# Fitting a minibinder to phosphoenolpyruvate–glycerone phosphotransferase

The binder covers parts of two helices and their neighboring loops on phosphoenolpyruvate–glycerone phosphotransferase from Actinomycetes. This surface mixes exposed leucines with small polar residues and several charged side chains. The binder has 67 residues arranged in three helices. All structures and outcomes here are computed, not measured.

Target sequence: MVGLVLVSHSAGLATEAVALVLGIAGRDPPVAAAGGTDDGRLGTSLDLIEAAVRAVDQGDGVVLVPDLGSSVLTCRLVEEPGRVVVADVPFVEGAIAAAVTAGTGASLADVLAAAEEARAFRKL

Starting binder: SAVERFRRRGAELVEELGRVSPRLRRLLRELAARDLERFGSVASEEGMDALIELYADDVEQAIERLR

Computed backbone of the complex, before any changes:
Amino acid sequence: MVGLVLVSHSAGLATEAVALVLGIAGRDPPVAAAGGTDDGRLGTSLDLIEAAVRAVDQGDGVVLVPDLGSSVLTCRLVEEPGRVVVADVPFVEGAIAAAVTAGTGASLADVLAAAEEARAFRKL
Amino acid sequence: SAVERFRRRGAELVEELGRVSPRLRRLLRELAARDLERFGSVASEEGMDALIELYADDVEQAIERLR
């Protein structure tokens, strides 16, 4: 299955976002959090992002979902075209769409496309 | 003002990162400009200062990794 990594400046936000995504999409897709610095402060950690990618990678690719603009910077350093890709999408809605689609066994390209459809989602 | 501090510090970070990676220079410039546009009129002074420090920390990691 395609794996997902939710990247946030806040460790707590990343952890709770993963819990929410698994609660809605089911627990079949591998989903991990990479939030905060190595010592738990507000920020990101390249080491934590890379570790989360290894933890969810089953050979079918990984989608990174960043929460804010500066987390896109650290995600781009981890990116590997065709294997580890960044989704520029709404954090929660995009992650849910990606996880639902990954849980069906869809390809990396289809999972990324599903996440990108969330760009058009409105709450009203 | 915090908007002026954000813009000035952002330009410095773009130059620092650009010395190591010309590719990431453009990305950082775009990311910071969008956040300034998005948050510059609604965030508190302290919030804008905190946001630029998140960028500074991320740029430092990028430079260290790429060096």

Each trial modifies the best design so far, the incumbent, and is compared with it. Residues belong to the binder unless identified as the target's.

## The surface along the target's helices

Leu27, on helix 2, rests against target Leu73 and Arg76. Should we expect L27E to leave binding intact, or change it?

Result: Predicted binding stays about the same, and the incumbent remains. Glu27 gives up target Leu73 but forms a salt bridge with target Arg76, apparently an even trade.

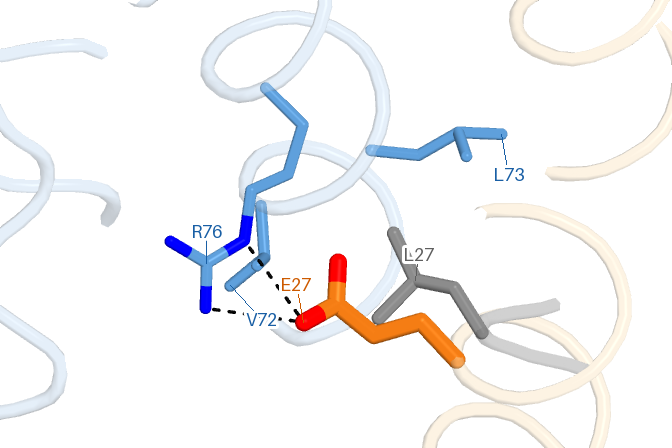
L27E beside target Val72, Leu73 and Arg76, with the old side chain gray, the new one orange and target residues blue. Dashes in these pictures mark polar contacts in a single prediction; the text follows the consensus of the predictions, so the two can differ.

Leu17 touches target Leu73, Tyr55 meets target Ser70, and Arg65 lies on target Leu46 while forming salt bridges with target Asp47 and Glu50. Where does L17Y/Y55F/R65W land relative to the incumbent?

Result: Far below it in predicted binding, with no reliable placement on the target. Tryptophan cannot keep those salt bridges, though any of the substitutions could contribute.

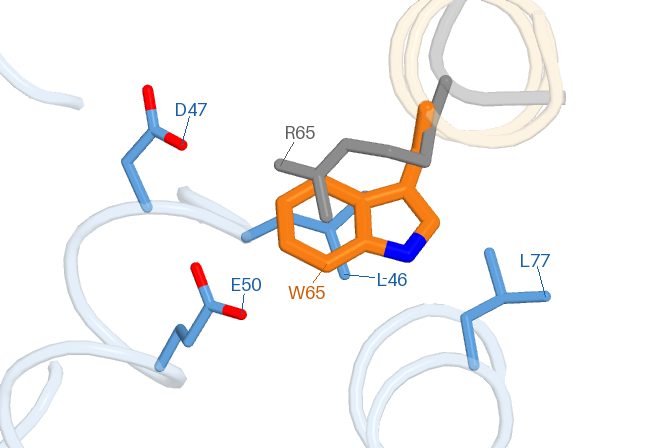
R65W beside target Leu46, Asp47, Glu50 and Leu77.

Leu31, on helix 2, sits against target Gly69, Val72 and Leu73. Does L31M weaken or strengthen binding?

Result: It weakens predicted binding. Met31 touches target Gly69 and Ser70, leaving target Val72 and Leu73, and Leu24 loses target Leu77. Branched leucine probably fits this nonpolar patch better than flexible methionine.

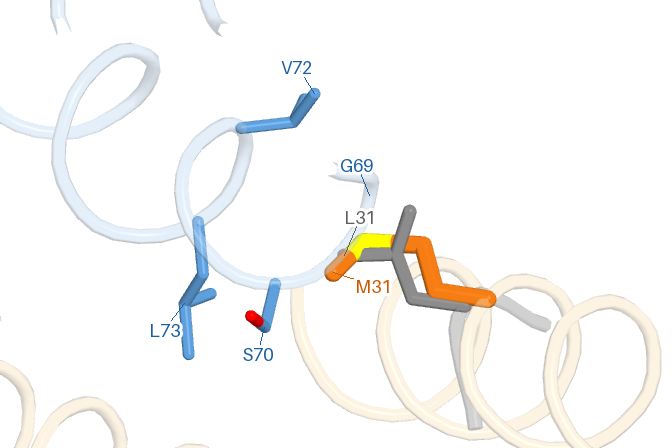
L31M beside target Gly69, Ser70, Val72 and Leu73.

Leu24 and Leu31 both touch target Leu73, Asp35 grazes target Gly69, and Gln61 hydrogen-bonds to the backbone of target Thr44 and Leu46. True or false: L24W/L31Q/D35A/Q61Y makes a weaker binder?

Result: True, it is predicted to be much weaker, and no dependable complex emerges. Disrupted nonpolar packing and backbone hydrogen bonds are both plausible causes.

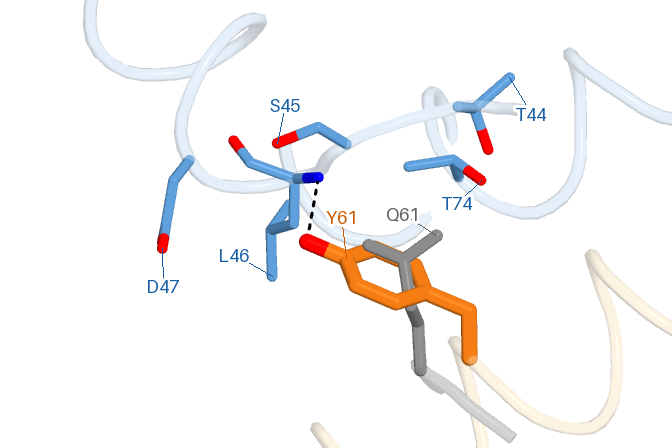
Q61Y beside target Thr44, Ser45 and Leu46.

Asp35 skims target Gly69, Asp58 hydrogen-bonds to target His9 and Thr44, and Arg65 pairs with target Asp47 and Glu50. Is binding gained or reduced with D35Y/D58H/R65Y?

Result: Predicted binding is greatly reduced, and the binder's position is uncertain. The rings at 58 and 65 may undo two polar attachments on helix 3 at once.

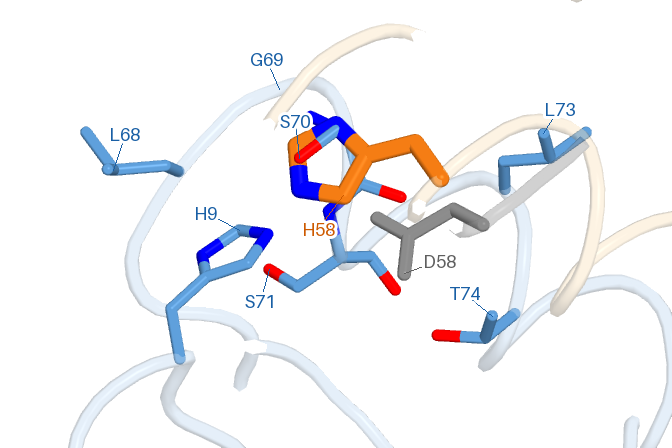
D58H, with the variant laid onto the earlier design's pose, beside target His9, Ser70 and Thr74.

Leu28 brushes target Leu73, which Leu31 also covers; Leu54 meets target His9 and Leu42; and Arg65 pairs with target Asp47 and Glu50. Is L28E/L31R/L54I/R65P good or bad for binding?

Result: Bad; predicted binding drops steeply, with no convincing arrangement of the pair. Charges replace two leucines, and proline removes the salt bridges and may distort the helix, but these effects cannot be separated.

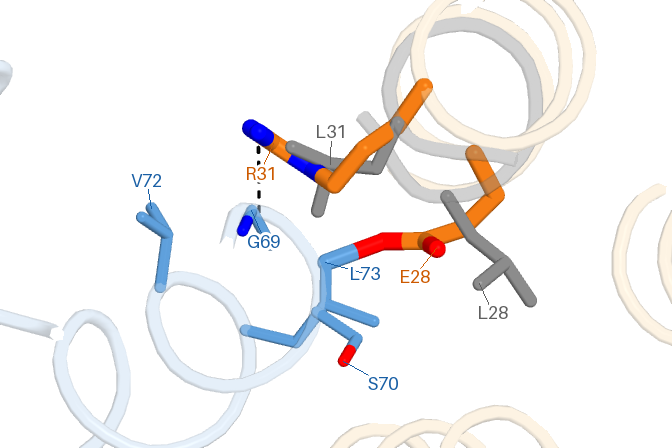
L31R and L28E beside target Gly69, Val72 and Leu73.

Leu27 spans target Leu73 and Arg76. Should we expect L27F to preserve binding, or change it?

Result: Change it, for the worse in the prediction. Phe27 contacts target Val72 and Leu73 but leaves target Arg76. Despite new contacts elsewhere, Leu17, Leu24 and Leu31 lose nonpolar partners, suggesting that the ring unsettles nearby packing.

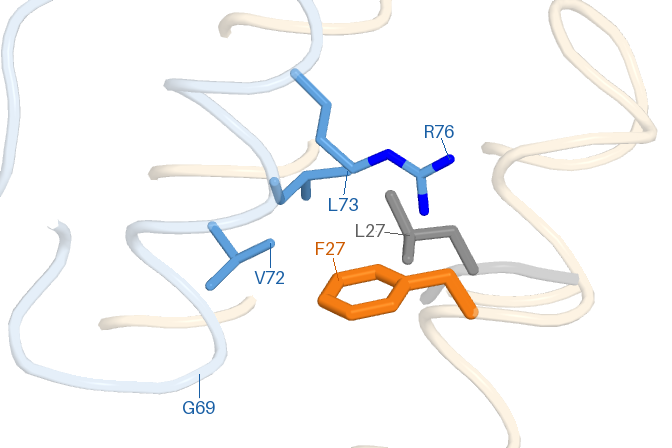
L27F beside target Val72, Leu73 and Arg76.

Leu27 meets target Leu73 and Arg76, Leu54 meets target His9 and Leu42, and Ala62 and Leu66 share target Leu77. Where does L27W/L54M/A62E/L66P stand against the incumbent?

Result: Far below it in predicted binding, without a trustworthy bound structure. Bulk at 27, charge at 62 and proline at 66 are all possible liabilities. The starting design remains the incumbent.

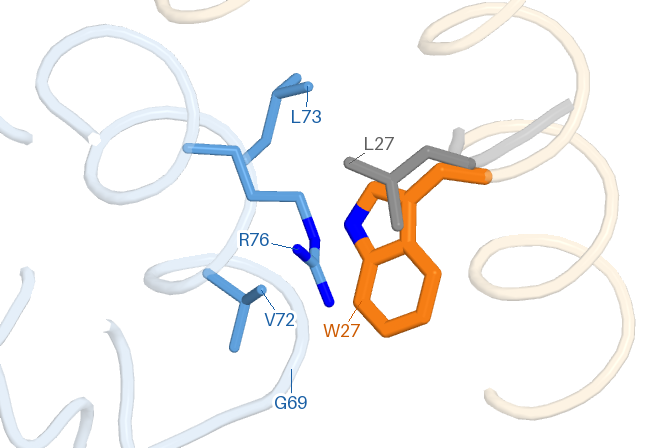
L27W beside target Val72, Leu73 and Arg76.

## Helix 3 and the target's loops

Along helix 3, Leu54 touches target His9 and Leu42, Asp58 hydrogen-bonds to target His9 and Thr44, and Ala62 meets target Leu77. Does L54F/D58N/A62V weaken or strengthen binding?

Result: It strengthens predicted binding, and all three substitutions carry forward. Phe54 extends to target Leu68, Asn58 bonds to target Thr44 and the backbone of target Ser70, and Val62 retains target Leu77. Tyr55 also gains a bond to that serine's backbone, while Leu17 and Leu24 lose packing. Larger nonpolar side chains may fill the interface better, and asparagine can donate hydrogen bonds that charged aspartate cannot, but no single substitution can be credited.

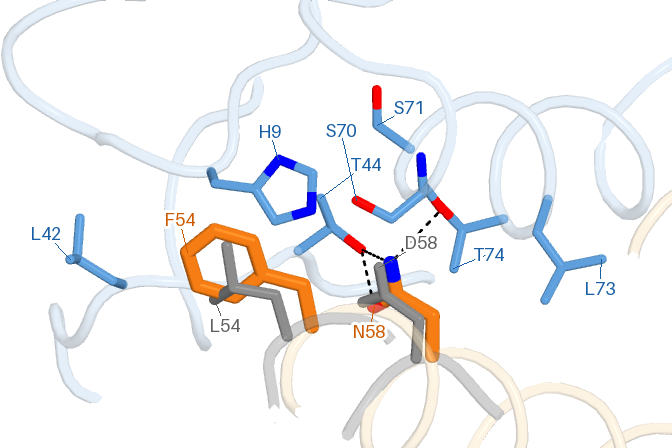
D58N and L54F beside target His9, Leu42, Thr44 and Ser70.

Leu27 now rests on target Arg76, and Phe54 on target His9, Leu42 and Leu68. Asn58 bonds to the target backbone at Ser70, and Gln61 to that of target Thr44 and Leu46. True or false: L27Q/F54Y/N58D/Q61E weakens binding?

Result: True, predicted binding becomes far weaker. Tyr54 keeps the same partners, and Gln27 and Asp58 make hydrogen bonds, but the backbone bonds to target Ser70 and Thr44 disappear. Replacing two amides with acids may be costly, since it removes donors and draws neighboring negative charges away from water.

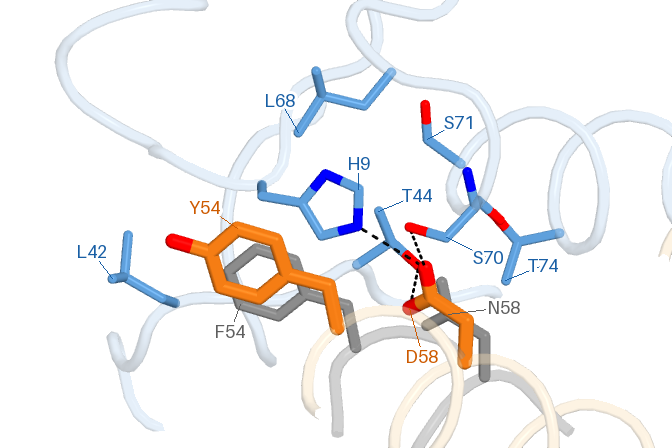
N58D and F54Y beside target His9, Thr44, Leu68 and Ser70.

Asp35 lightly touches target Gly69 and Ser70, Asn58 bonds to target Thr44 and Ser70, and Val62 and Leu66 cover target Leu77. Is binding gained or reduced with D35E/N58R/V62M/L66D?

Result: Sharply reduced in the prediction, leaving the new contacts unresolved. Arginine may be too long for position 58, and aspartate at 66 offers little to a leucine.

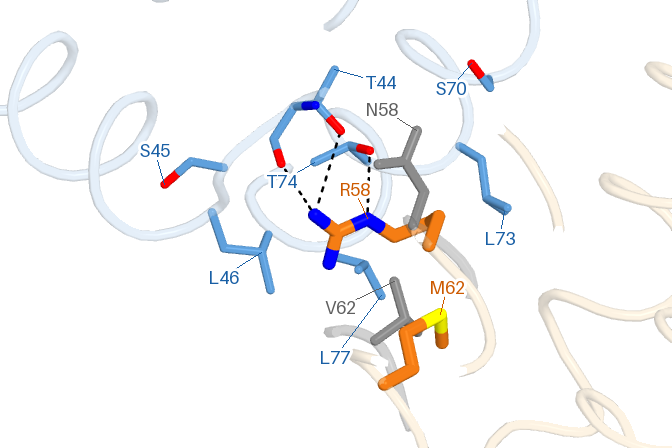
N58R and V62M beside target Thr44, Ser70, Thr74 and Leu77.

## Around target Leu73 and Arg76

Leu28, on helix 2, only grazes target Leu73. Is L28V good or bad for binding?

Result: Good; predicted affinity rises, and Val28 joins the incumbent. Its contact with target Leu73 is just as marginal, so the contacts do not explain the gain.

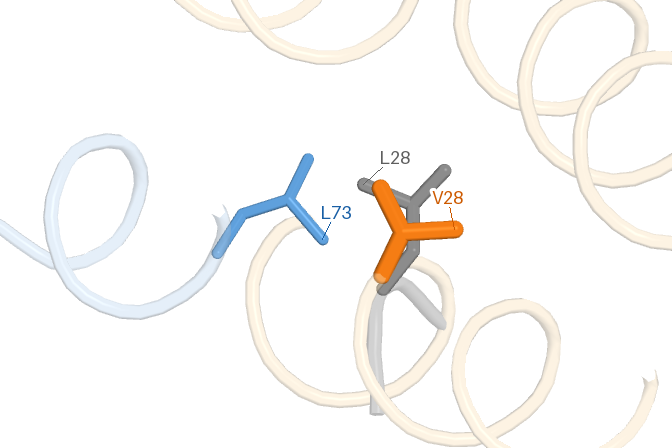
L28V beside target Leu73.

In this incumbent, Leu27 touches target Leu73 and Arg76. Should we expect L27E to leave binding intact here, or change it?

Result: Leave it about intact, by prediction, so the incumbent keeps leucine. Glu27 again trades target Leu73 for a salt bridge with target Arg76. Arg23 also comes close to that arginine, and their repulsion may offset some benefit.

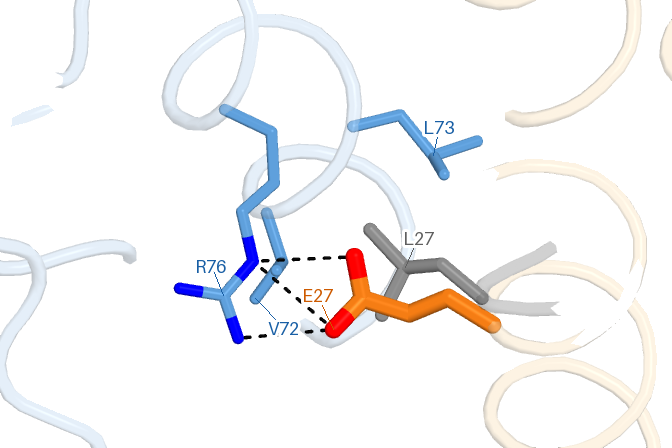
L27E beside target Val72, Leu73 and Arg76.

Leu17 and Leu24 both lie at the fringe of target Leu73, while Gln61 bonds to the backbone of target Thr44 and Leu46. Where does L17E/L24F/Q61E land relative to the incumbent?

Result: Far below it in predicted binding, with no well-defined complex. Q61E again accompanies a large loss, consistent with a need for glutamine's donor group, although the other substitutions could be responsible.

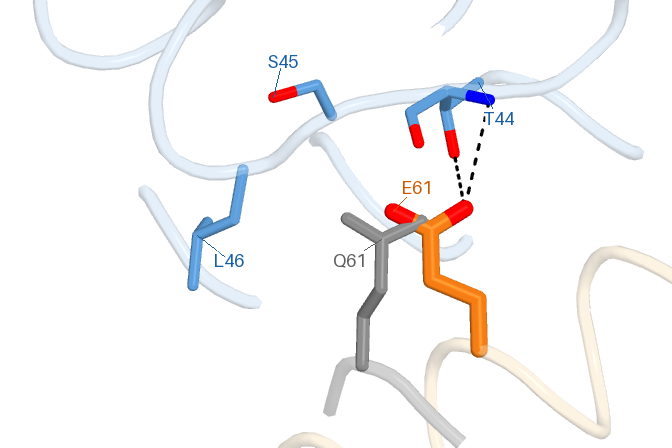
Q61E beside target Thr44, Ser45 and Leu46.

Leu27 contacts target Leu73 and Arg76, Tyr55 lies over target Gly69 and Ser70, and Gln61 bonds to the backbone of target Thr44 and Leu46. Does L27A/Y55H/Q61T weaken or strengthen binding?

Result: It greatly weakens predicted binding, and the binder cannot be placed reliably. Each new side chain is shorter and may fail to reach its former partners.

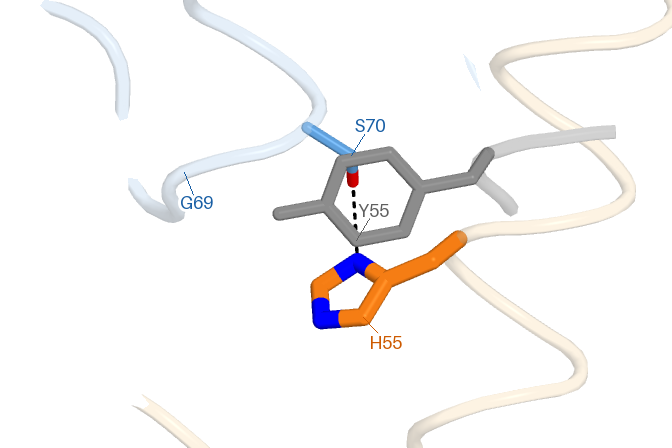
Y55H beside target Gly69 and Ser70.

Gly10 and Val14 on helix 1 and Ala56 on helix 3 make no lasting target contact, while Leu27 touches target Leu73 and Arg76. True or false: G10I/V14A/L27E/A56R makes a weaker binder?

Result: False, it is predicted to bind more strongly, and all four substitutions carry forward. Glu27 pairs with target Arg76, the other three still lack consistent contacts, and Tyr55 loses its backbone bond. Because L27E alone is neutral in this same incumbent, the gain probably involves the others, perhaps through the binder's own packing. The contacts do not settle it.

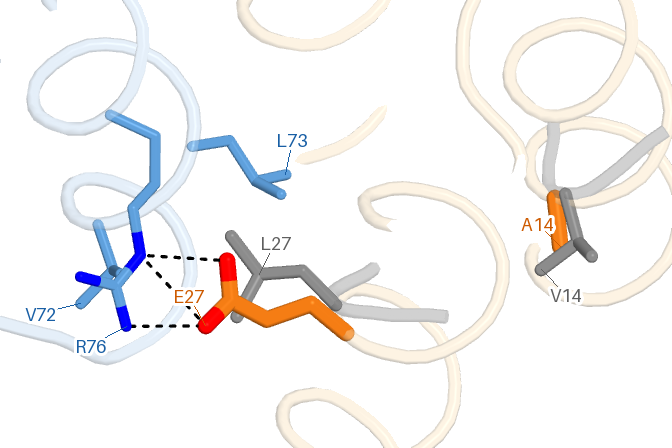
L27E and V14A, shown with target Val72, Leu73 and Arg76.

## Helices 2 and 3 over target Gly69 to Thr74

Leu31 covers target Gly69, Val72 and Leu73, and Phe54 covers target His9, Leu42 and Leu68. Asn58 now bonds to target His9, Thr44 and Ser70, and Val59 brushes target Leu73. Is binding gained or reduced with L31A/F54N/N58W/V59I?

Result: Predicted binding is heavily reduced, with no credible bound arrangement. Less nonpolar surface at 31 and 54 and crowding at 58 could each contribute.

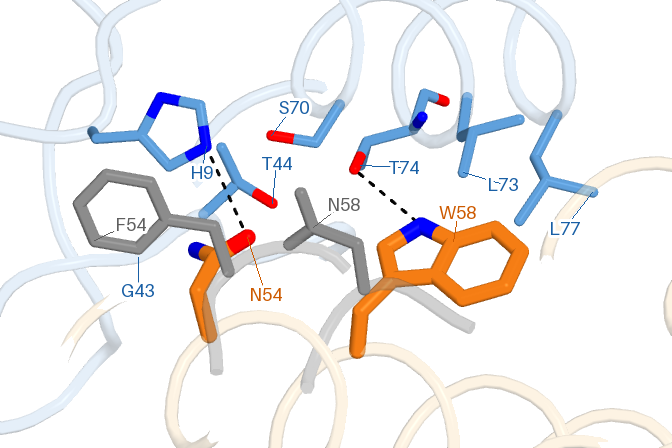
N58W and F54N beside target His9, Thr44, Ser70 and Thr74.

Leu31 lies on the patch formed by target Gly69, Val72 and Leu73. Is L31R alone good or bad for binding?

Result: Bad; predicted binding falls sharply. Arg31 reaches a salt bridge with target Asp88 but loses target Leu73, and Glu27 no longer packs against target Arg76. The new pairing apparently cannot repay the cost of placing a long, charged side chain on this patch.

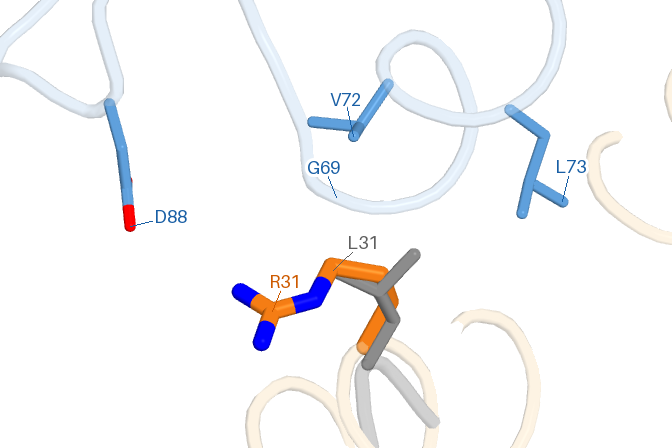
L31R beside target Gly69, Val72, Leu73 and Asp88.

Val59, on helix 3, makes only glancing contact with target Leu73. Should we expect V59I to leave binding intact, or change it?

Result: Predicted binding holds about steady, and the incumbent keeps valine. Ile59 does settle against target Leu73, but the added contact seems to matter little.

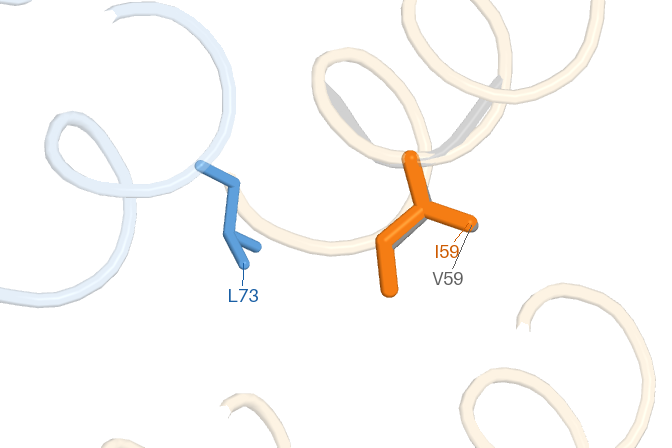
V59I beside target Leu73.

## The interface as a whole

The best design carries G10I/V14A/L27E/L28V/L54F/A56R/D58N/A62V. It is predicted to bind far better than the starting design, and its interface is modelled with confidence.

Final binder: SAVERFRRRIAELAEELGRVSPRLRREVRELAARDLERFGSVASEEGMDALIEFYRDNVEQVIERLR

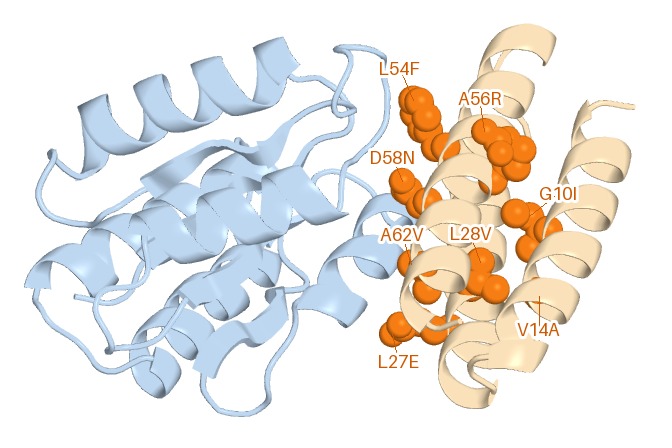
The final complex, with the target pale blue, the binder pale orange and side chains that differ from the start as orange spheres.

The predictions favor nonpolar cover for the target's exposed leucines: Leu31 on target Leu73, Phe54 on target Leu42 and Leu68, and Val62 and Leu66 on target Leu77. The evidence is most direct at 31, where both methionine and arginine lower predicted binding. Valine is favored over leucine at 28, and substitutions away from the interface appear to help as well.

Along helix 3, the favored design uses the neutral amides Asn58 and Gln61 to hydrogen-bond to the target backbone, Tyr55 to cover target Ser70, and Arg65 to pair with target Asp47 and Glu50. These preferences are less certain because they come from combined substitutions. Position 27 accepts leucine or glutamate, and position 59 valine or isoleucine.

The predictions argue against phenylalanine at 27 and long or charged side chains at 31, even when a salt bridge results. More tentatively, they disfavor bulky residues at 58, acids at 58 and 61, and prolines or acids facing target Leu77.